# Reshaping a nanobody against a bacterial hemoglobin

Let's begin with the surface our nanobody covers. It belongs to a bacterial hemoglobin from Colletotrichum, and it is mostly helical, with nonpolar patches set among acidic and basic side chains.

Here is the target: MAAEAADASVAHDSHPSPASARHEIEAVSAEKMAIIHATAPLLKENAMTITMSFYHSMKDVYPELVAKFARQPRQLSTAILAYCQLLDDPPKLMRGVERIAQIHVDAEITPDLYRLVGAGFVEAVGKVLGDEATDEVLGAWDDAFRVLSDVLIAREKQIYAQAQVTKSVGEN

And here is the starting nanobody: QVQLVESGGGLVQAEGSLRLSCLVSGDIFAISIMGWYRQAPGKQREFVARIFFSNHTHYADSVRGRFTISKDNSKKTLYLQMGSLQPEDTAVYYCRLIPSDAYWGQGTQVTVSS

Computed backbone of the complex, before any changes:
């Protein structure tokens, strides 16, 4: 009875802010996750070809990216395939995300680069798989990559913010 | 917010030509996978053509060689040049951006008379 009056005053300190409108990364639907799991073996069979098609498409737009990753051509598609399949297993996903996010921060990877890589990857899937790459397949993998990217970007923002706090304290 | 507006449909005789346009509002045009789809009366909506980020294209077998998909990034406009039209090409034609199901246009009617 008396506790209700105290809770009313505390509630005003937690009123919504612009950040709270984006408090969760939208998950990939169960239907799309089923498509991801069903088509992953086909993409895996073609992983090298998909990666080569990706780099071929990207060489005119982002040649420094091509030069950086061409030494390990299977690594890009293999990583995308593995982590997109983990979007329905958050604990396992997040163990890999922490390491990748740190590597990307160290390499100064930007959020805009994720969208470009995603567009290029889905295009490579479409080119290599032809008729097997239906709208539903392309849409599922595009959405999966977008969600994976959002998870990575969110973690990278935290790492950047922690580095700025550490830098400010260390300089004083 | 993305909005799609199709135009260029109409009535045309068999073996004729039409050019469809889809004006896209928003800044995602240049990097989006875009496509044309059609729905004939009593049928499910079907794929017609797709254009990718790098301008690579893919066509349904039924339209390959007769239709050409293209885009103009400066005008944020997707095109479908349709040639050698047949009565079975009669449908409402829709443009779409992938991956969002919410990014369909209203459609434009194409009617091919024999």
């Amino acid at each position: 009875m008396a506790a209700e009056a105290a809770d009313a005053s505390v509630a005003h300190d937690s009123h919504p802010s612009p950040a709270s409108a984006r408090h969760e990364i939208e998950a990939v639907s169960a239907e799309k996750m089923a498509i991801i799991h069903a088509t992953a073996p086909l993409l895996k069979e073609n992983a090298m070809t998909i990666t080569m098609s990706f780099y071929h498409s990207m060489k005119d737009v982002y040649p420094e990216l091509v030069a950086k990753f061409a030494r390990q051509p299977r690594q890009l598609s293999t990583a995308i395939l593995a982590y997109c399949q983990l979007l329905d297993d958050p604990p396992k996903l997040m163990r890999g995300v922490e390491r990748i996010a740190q590597i990307h921060v160290d390499a100064e990877i930007t959020p805009d680069l994720y969208r470009l890589v995603g567009a290029g990857f889905v295009e490579a899937v479409g080119k290599v798989l032809g008729d097997e790459a239906t709208d539903e397949v392309l849409g599922a993998w595009d959405d999966a990559f977008r969600v994976l990217s959002d998870v990575l970007i969110a973690r990278e923002k935290q790492i950047y913010a922690q580095a700025q706090v550490t830098k400010s304290v260390g300089e004083n | 917010q993305v909005q799609l507006v199709e135009s260029g449909g109409g009535l045309v005789q068999a073996e004729g030509s039409l050019r469809l346009s889809c004006l896209v509002s928003g800044d995602i045009f240049a990097i989006s996978i875009m496509g044309w789809y059609r729905q004939a009366p009593g049928k499910q909506r079907e794929f017609v053509a797709r254009i990718f980020f790098s301008n690579h294209t893919h066509y349904a077998d039924s339209v390959r060689g007769r239709f050409t998909i293209s885009k103009d990034n400066s005008k944020k406009t997707l095109y479908l040049q349709m040639g050698s039209l047949q009565p079975e090409d009669t449908a409402v034609y829709y443009c779409r951006l992938i991956p969002s199901d919410a990014y369909w246009g209203q459609g434009t009617q194409v009617t091919v008379s024999s």

Every structure and every effect on binding you will meet comes from a prediction model, and none from a laboratory experiment. Numbering runs sequentially along each chain, without an antibody numbering scheme.

At the outset, the binder's CDR2 loop lies across the target's Ala119, Glu123 and Lys127, while its Tyr37, Arg50 and Arg96 gather around the target's Asp135. In each round, a script mutates the best design so far, which we call the reference.

## Round 1: Phe53Leu

Phe53Leu, in CDR2, is predicted to destabilize the complex greatly. The binder's Phe53 rests against the target's Met58, Val61, Leu116, Ala119 and Glu123. With leucine, the model cannot place the binder reliably. Leucine is also nonpolar, so this patch probably needs the breadth of a flat ring as well. We keep the reference.

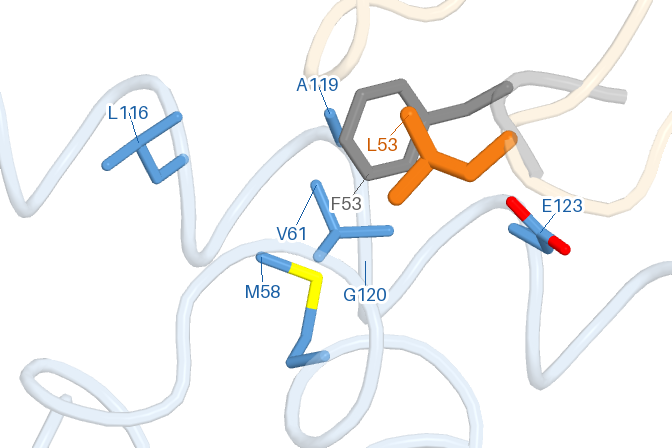
Phe53Leu near the target's Met58, Val61, Leu116 and Ala119, with the old side chain gray, the new one orange and target residues blue. Throughout, dashed lines are the polar contacts of just the one model drawn; the text counts only contacts that most of the models share.

## Round 2: Phe53Tyr

With Phe53Tyr, the complex is predicted to be destabilized, though less severely. The ring survives, yet the binder's placement is again uncertain. Perhaps the added hydroxyl finds no room or partner among the target's nonpolar side chains. Phenylalanine stays.

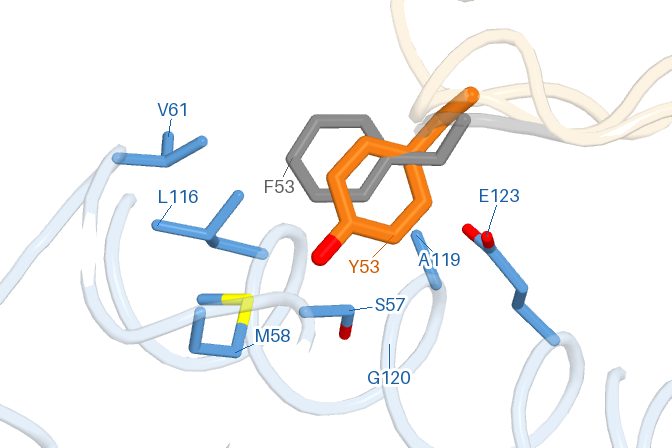
Phe53Tyr beside the target's Met58, Val61, Leu116 and Ala119.

## Round 3: Ser32Ala and Ser54Thr

Together, Ser32Ala and Ser54Thr are predicted to stabilize the complex greatly. Position 32, in CDR1, makes no lasting contact before or after. In CDR2, Thr54 keeps serine's backbone and side-chain hydrogen bonds to the target's Glu123 and now also leans against it, plausibly through its extra methyl group. Elsewhere, the binder's Ile98 reaches the target's Asp135, and Phe53 leaves the target's Val61. We cannot divide the credit, and both mutations enter the reference.

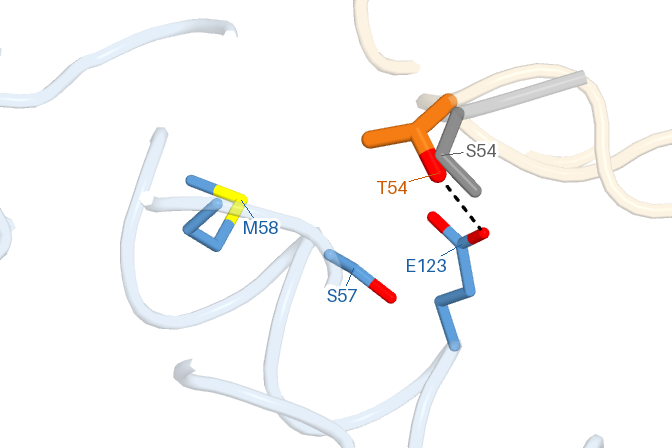
Ser54Thr with the target's Ser57, Met58 and Glu123.

## Round 4: Arg50Thr, Phe53Glu and His58Thr

Combining Arg50Thr, Phe53Glu and His58Thr is predicted to destabilize the complex severely, and no dependable pose emerges. In the reference, Arg50 forms a salt bridge with the target's Asp135, and His58 hydrogen-bonds to its Asp131. Phe53 now sits among the target's Met58, Tyr62, Leu116 and Ala119. Short threonines and a charge in a nonpolar patch could each do harm. We keep none of them.

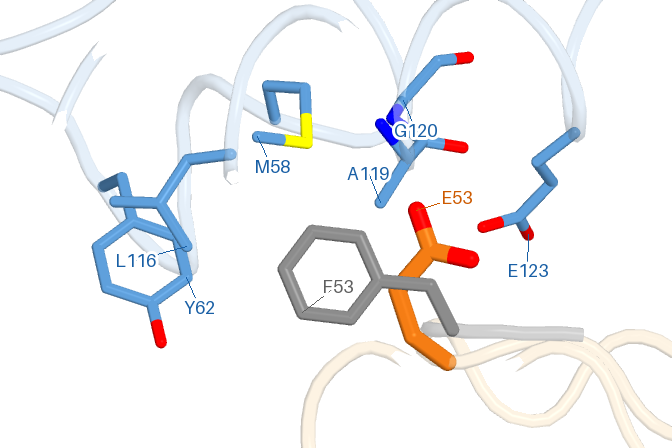
Phe53Glu, laid onto the earlier design's pose, among the target's Met58, Tyr62, Leu116 and Ala119.

## Round 5: Ile31Gln and Phe53Glu

A large destabilization is predicted for Ile31Gln with Phe53Glu. The binder adopts a different pose, in which Gln31, in CDR1, lacks isoleucine's contact with the target's Arg115. Glu53 leaves the nonpolar patch and pairs with that arginine. The new salt bridge apparently cannot repay what is lost, and the reference stands.

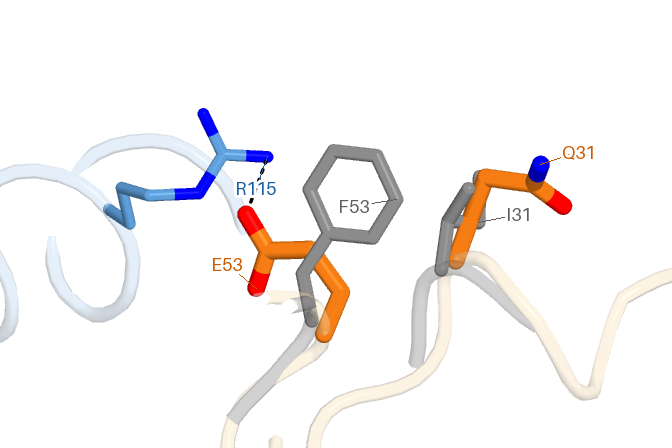
Phe53Glu and Ile31Gln near the target's Arg115, with the old binder laid onto the new pose.

## Round 6: Phe53Leu, Arg96Asn and Pro99Val

Phe53Leu, joined by Arg96Asn and Pro99Val in CDR3, is predicted to destabilize the complex sharply. The model finds no convincing arrangement. Asparagine cannot replace Arg96's salt bridge to the target's Asp135, and Pro99 had been resting on the target's Asp142. Since Phe53Leu was very costly alone, we learn little about its companions. All are dropped.

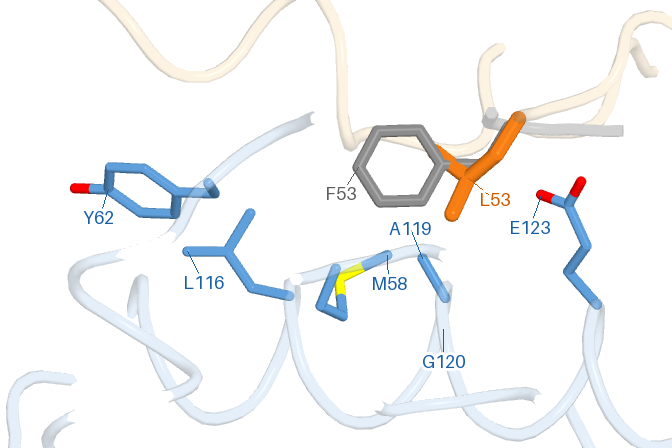
Phe53Leu with the target's Met58, Tyr62, Leu116 and Ala119.

## Round 7: His56Tyr

His56Tyr, in CDR2, is predicted to stabilize the complex by a wide margin. Histidine touches the target's Lys127, while tyrosine spans both Lys127 and Glu123. These charged residues have nonpolar stems, and a larger ring probably covers them better. The gain comes even though the binder's Asp61 approaches the target's similarly negative Asp131. Tyr56 joins the reference.

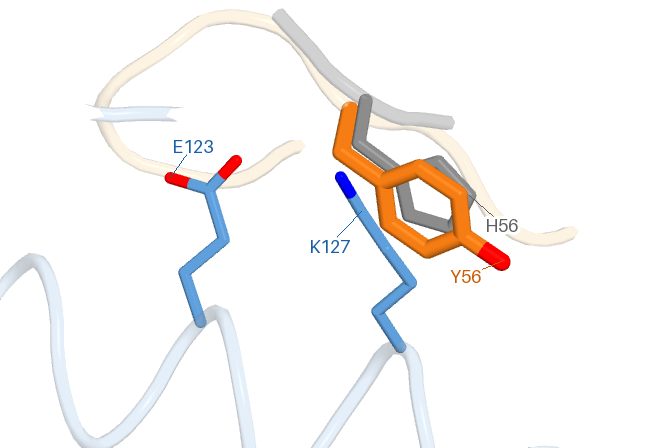
His56Tyr alongside the target's Glu123 and Lys127.

## Round 8: Arg96Ile and Pro99Glu

Arg96Ile with Pro99Glu is predicted to leave the complex about as stable as before. Arg96 has no persistent contact in this reference, and isoleucine only grazes the target's Asp135. Glu99 trades proline's contacts with the target's Gly139 and Asp142 for a salt bridge to its Arg146. The binder's Ser100 gains backbone hydrogen bonds to the target's Lys32 and Asp142, and Ile33 replaces Ile98 against the target's Leu138. These exchanges seem to balance, so the reference is unchanged.

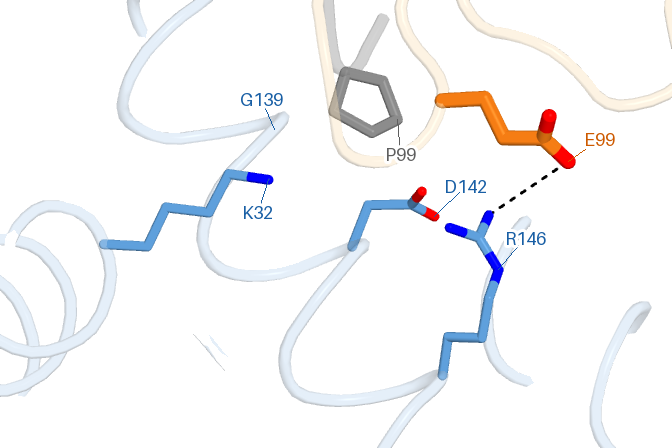
Pro99Glu with the target's Lys32, Gly139, Asp142 and Arg146.

## Round 9: Met34Leu, Pro99Arg and Ser100Asn

The trio of Met34Leu, Pro99Arg and Ser100Asn is predicted to stabilize the complex. Position 34, in CDR1, stays out of steady contact. Arg99 forms a salt bridge with the target's Asp142 and a hydrogen bond to the backbone of its Arg115, a job that suits a long, positive side chain. Where serine had no regular partner, Asn100 lies against the target's Arg146 and makes backbone hydrogen bonds to its Lys32 and Asp142.

Nearby, the binder's Ile33 takes over the target's Leu138 from Ile98, and Tyr56 replaces Phe53 in a backbone hydrogen bond to Glu123. The richer CDR3 network is a likely explanation, but no mutation is isolated. All three carry forward.

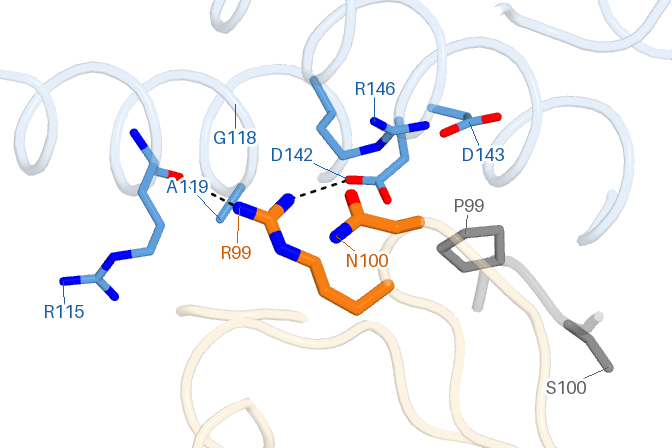
Pro99Arg and Ser100Asn near the target's Arg115, Asp142 and Arg146, with the old binder laid onto the new pose.

## Round 10: Ile31Leu and Asn55Pro

Predicted stability hardly moves with Ile31Leu and Asn55Pro. Leu31 keeps isoleucine's contact with the target's Ala119 and adds its Arg115. Position 55, in CDR2, only brushes the target's Glu123 either way. A conservative swap and a peripheral one appear to be tolerated, but neither is adopted.

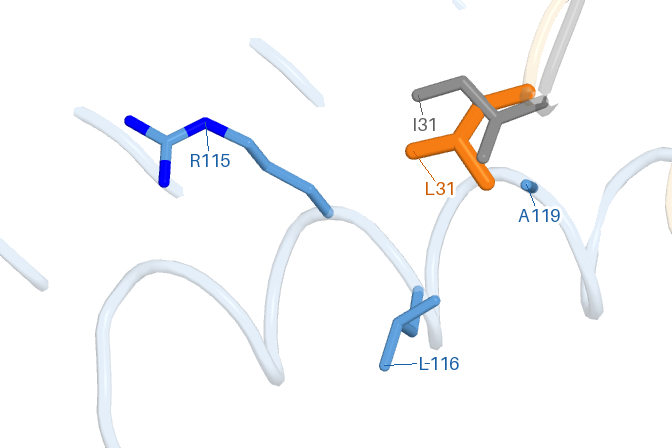
Ile31Leu beside the target's Arg115, Leu116 and Ala119.

## Round 11: Tyr56Asp

Tyr56Asp is predicted to destabilize the complex strongly. Aspartate gains a salt bridge with the target's Lys127, but it also brings negative charge near Glu123 and loses the backbone hydrogen bond there. The binder's Ile33 and Phe52 slip off the target's Leu138, and Phe53 off its Tyr62. Repulsion and the missing ring probably outweigh the new pairing. Tyrosine remains.

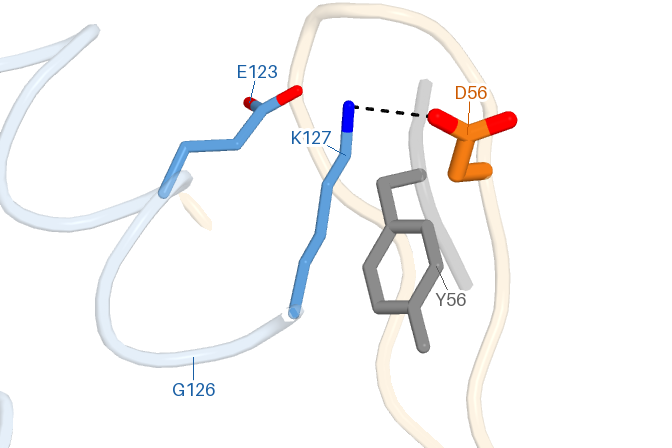
Tyr56Asp with the target's Glu123, Gly126 and Lys127.

## Round 12: Thr54Ser, Ile98Thr and Asn100Leu

For Thr54Ser, Ile98Thr and Asn100Leu, the prediction is a much destabilized complex. Ser54 still hydrogen-bonds to the target's Glu123 but no longer presses against it. Thr98 falls away from the target's Asp135. Leu100 keeps touching Arg146 while losing the backbone hydrogen bonds to Lys32 and Asp142. The binder's Ile33 and Phe53 also let go of the target's Val122 and Leu116, respectively. The losses are too widespread to assign to one mutation, and we discard the set.

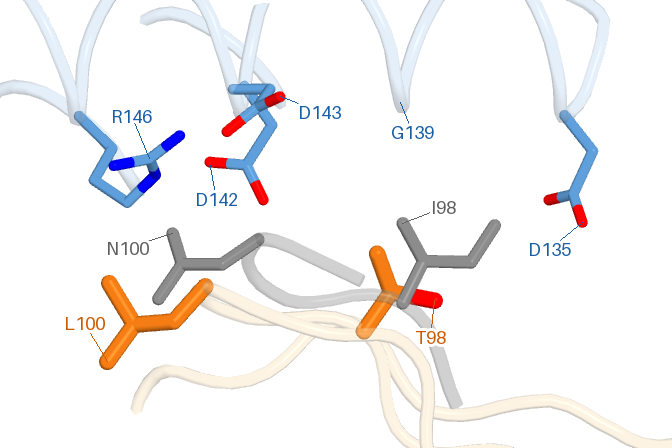
Asn100Leu and Ile98Thr near the target's Asp135, Asp142 and Arg146.

## Round 13: Tyr56Ala

Trimming the ring with Tyr56Ala is predicted to destabilize the complex. Alanine still touches the target's Glu123 and Lys127, but presumably covers less of them, and the backbone hydrogen bond to Glu123 disappears. The penalty is milder than with aspartate, which fits the idea that negative charge adds a cost of its own. We stay with Tyr56.

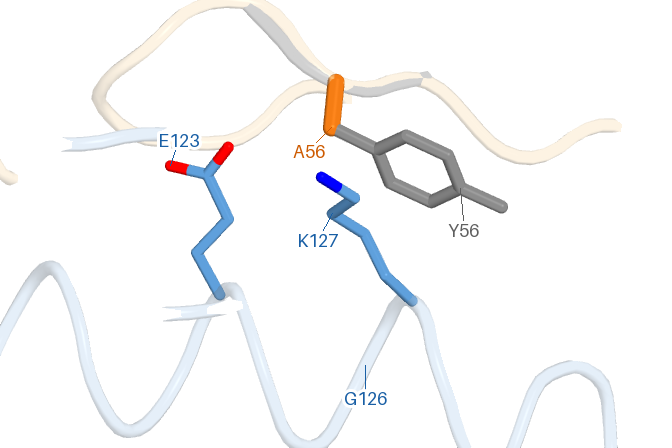
Tyr56Ala next to the target's Glu123, Gly126 and Lys127.

## Round 14: Phe53Trp, Ile98Lys and Arg99Ile

Phe53Trp, Ile98Lys and Arg99Ile are predicted to destabilize the complex heavily, leaving the binder's position unresolved. Tryptophan may be too bulky for the patch that holds Phe53. Lysine replaces a side chain resting on the target's Asp135, and isoleucine cannot form Arg99's salt bridge to the target's Asp142. Any of these could contribute, and none is kept.

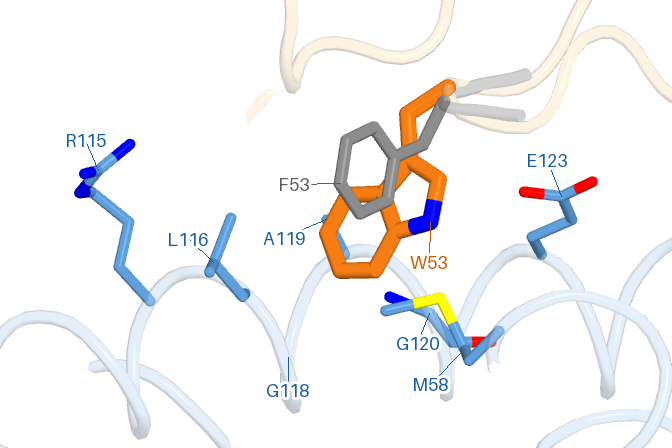
Phe53Trp, laid onto the earlier design's pose, near the target's Met58, Leu116 and Ala119.

## Round 15: Ile31Asp, Thr54Ala and Tyr56His

Little change in stability is predicted for Ile31Asp, Thr54Ala and Tyr56His together. Asp31 exchanges contact with the target's Ala119 for a salt bridge to its Arg115. Ala54 retains only the backbone hydrogen bond to the target's Glu123, and Asn55 gains one. His56 preserves tyrosine's contacts.

Recall that histidine fared much worse than tyrosine earlier. The new salt bridge may compensate, or the surroundings may now suit histidine better. The reference holds.

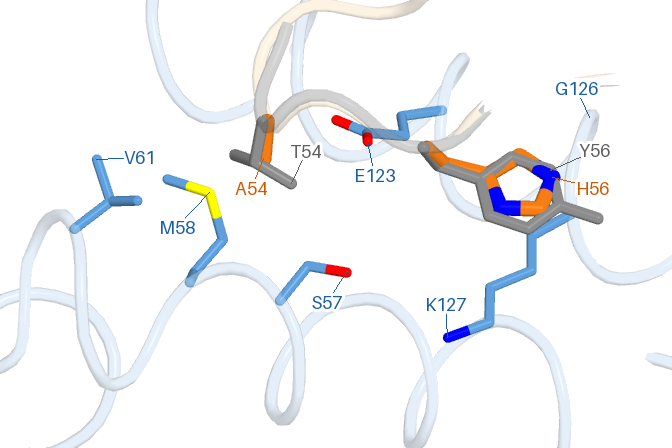
Tyr56His and Thr54Ala with the target's Ser57, Glu123 and Lys127.

## Round 16: Ile33Phe

Ile33Phe, in CDR1, is predicted to leave stability essentially unchanged. Both side chains lie against the target's Val122 and Leu138, although Tyr56 loses its backbone hydrogen bond to Glu123 in the variant. This nonpolar spot seems to accept either shape. Isoleucine stays.

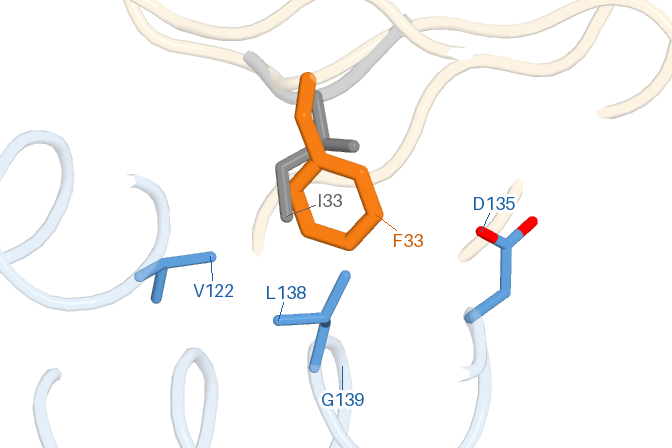
Ile33Phe beside the target's Val122 and Leu138.

## Round 17: Arg50Leu, Arg99Phe and Asn100Thr

Arg50Leu, Arg99Phe and Asn100Thr are predicted to destabilize the complex greatly, and the model settles on no trustworthy pose. Nonpolar residues replace the arginines that pair with the target's Asp135 and Asp142 and hydrogen-bond to the backbone of its Ala133 and Arg115. That loss is a plausible cause, though Thr100 may contribute. We keep the reference.

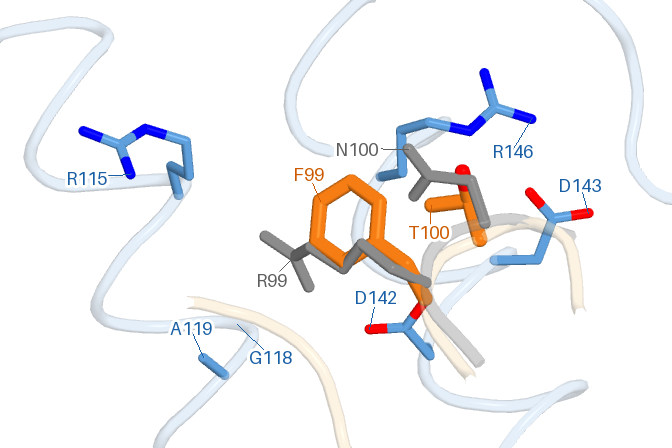
Arg99Phe and Asn100Thr, laid onto the earlier design's pose, near the target's Arg115, Asp142 and Arg146.

## What this target wants

The best design overall comes from round 9 and carries Ser32Ala, Met34Leu, Ser54Thr, His56Tyr, Pro99Arg and Ser100Asn. Its complex is predicted to be far more stable than the starting one, with a confidently modelled interface.

Here is its sequence: QVQLVESGGGLVQAEGSLRLSCLVSGDIFAIAILGWYRQAPGKQREFVARIFFTNYTHYADSVRGRFTISKDNSKKTLYLQMGSLQPEDTAVYYCRLIRNDAYWGQGTQVTVSS

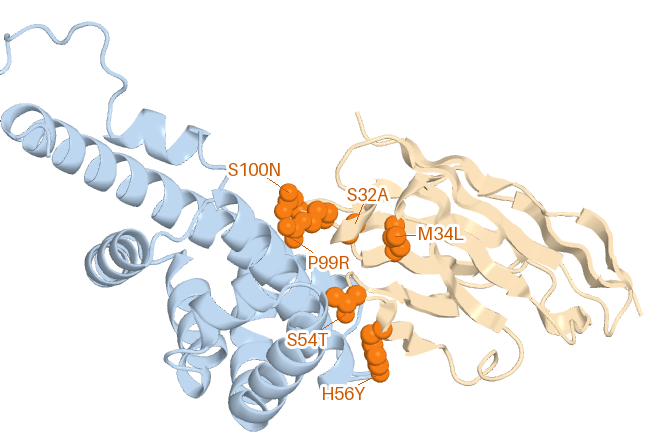
The whole final complex, with the target pale blue, the binder pale orange and the side chains that differ from the start as orange spheres.

The predictions favor phenylalanine at binder position 53, against the target's Met58, Tyr62, Leu116 and Ala119. Leucine and tyrosine each fare worse there, as does every combination containing glutamate or tryptophan. They also favor nonpolar cover for the target's Val122 and Leu138, supplied by Phe52 and by isoleucine or phenylalanine at position 33.

Over the target's Glu123 and Lys127, they favor a ring at position 56, with tyrosine best supported, and a hydrogen-bonding Thr54 nearby. The case for threonine rests only on combined mutations, and alanine is tolerated in one of those.

Along the acidic stretch, the favored design sets Tyr37, Arg50, Arg96 and Ile98 around the target's Asp135, His58 at its Asp131, and Arg99 and Asn100 at its Asp142. Positions 31, 55 and 96 appear more forgiving than the core.

The predictions argue against replacing Phe53, putting alanine or aspartate at position 56, or stripping out Arg50 and Arg99 together. They also warn against judging a mutation by one new salt bridge, because on this surface the neighboring charges and the lost nonpolar contact can matter more.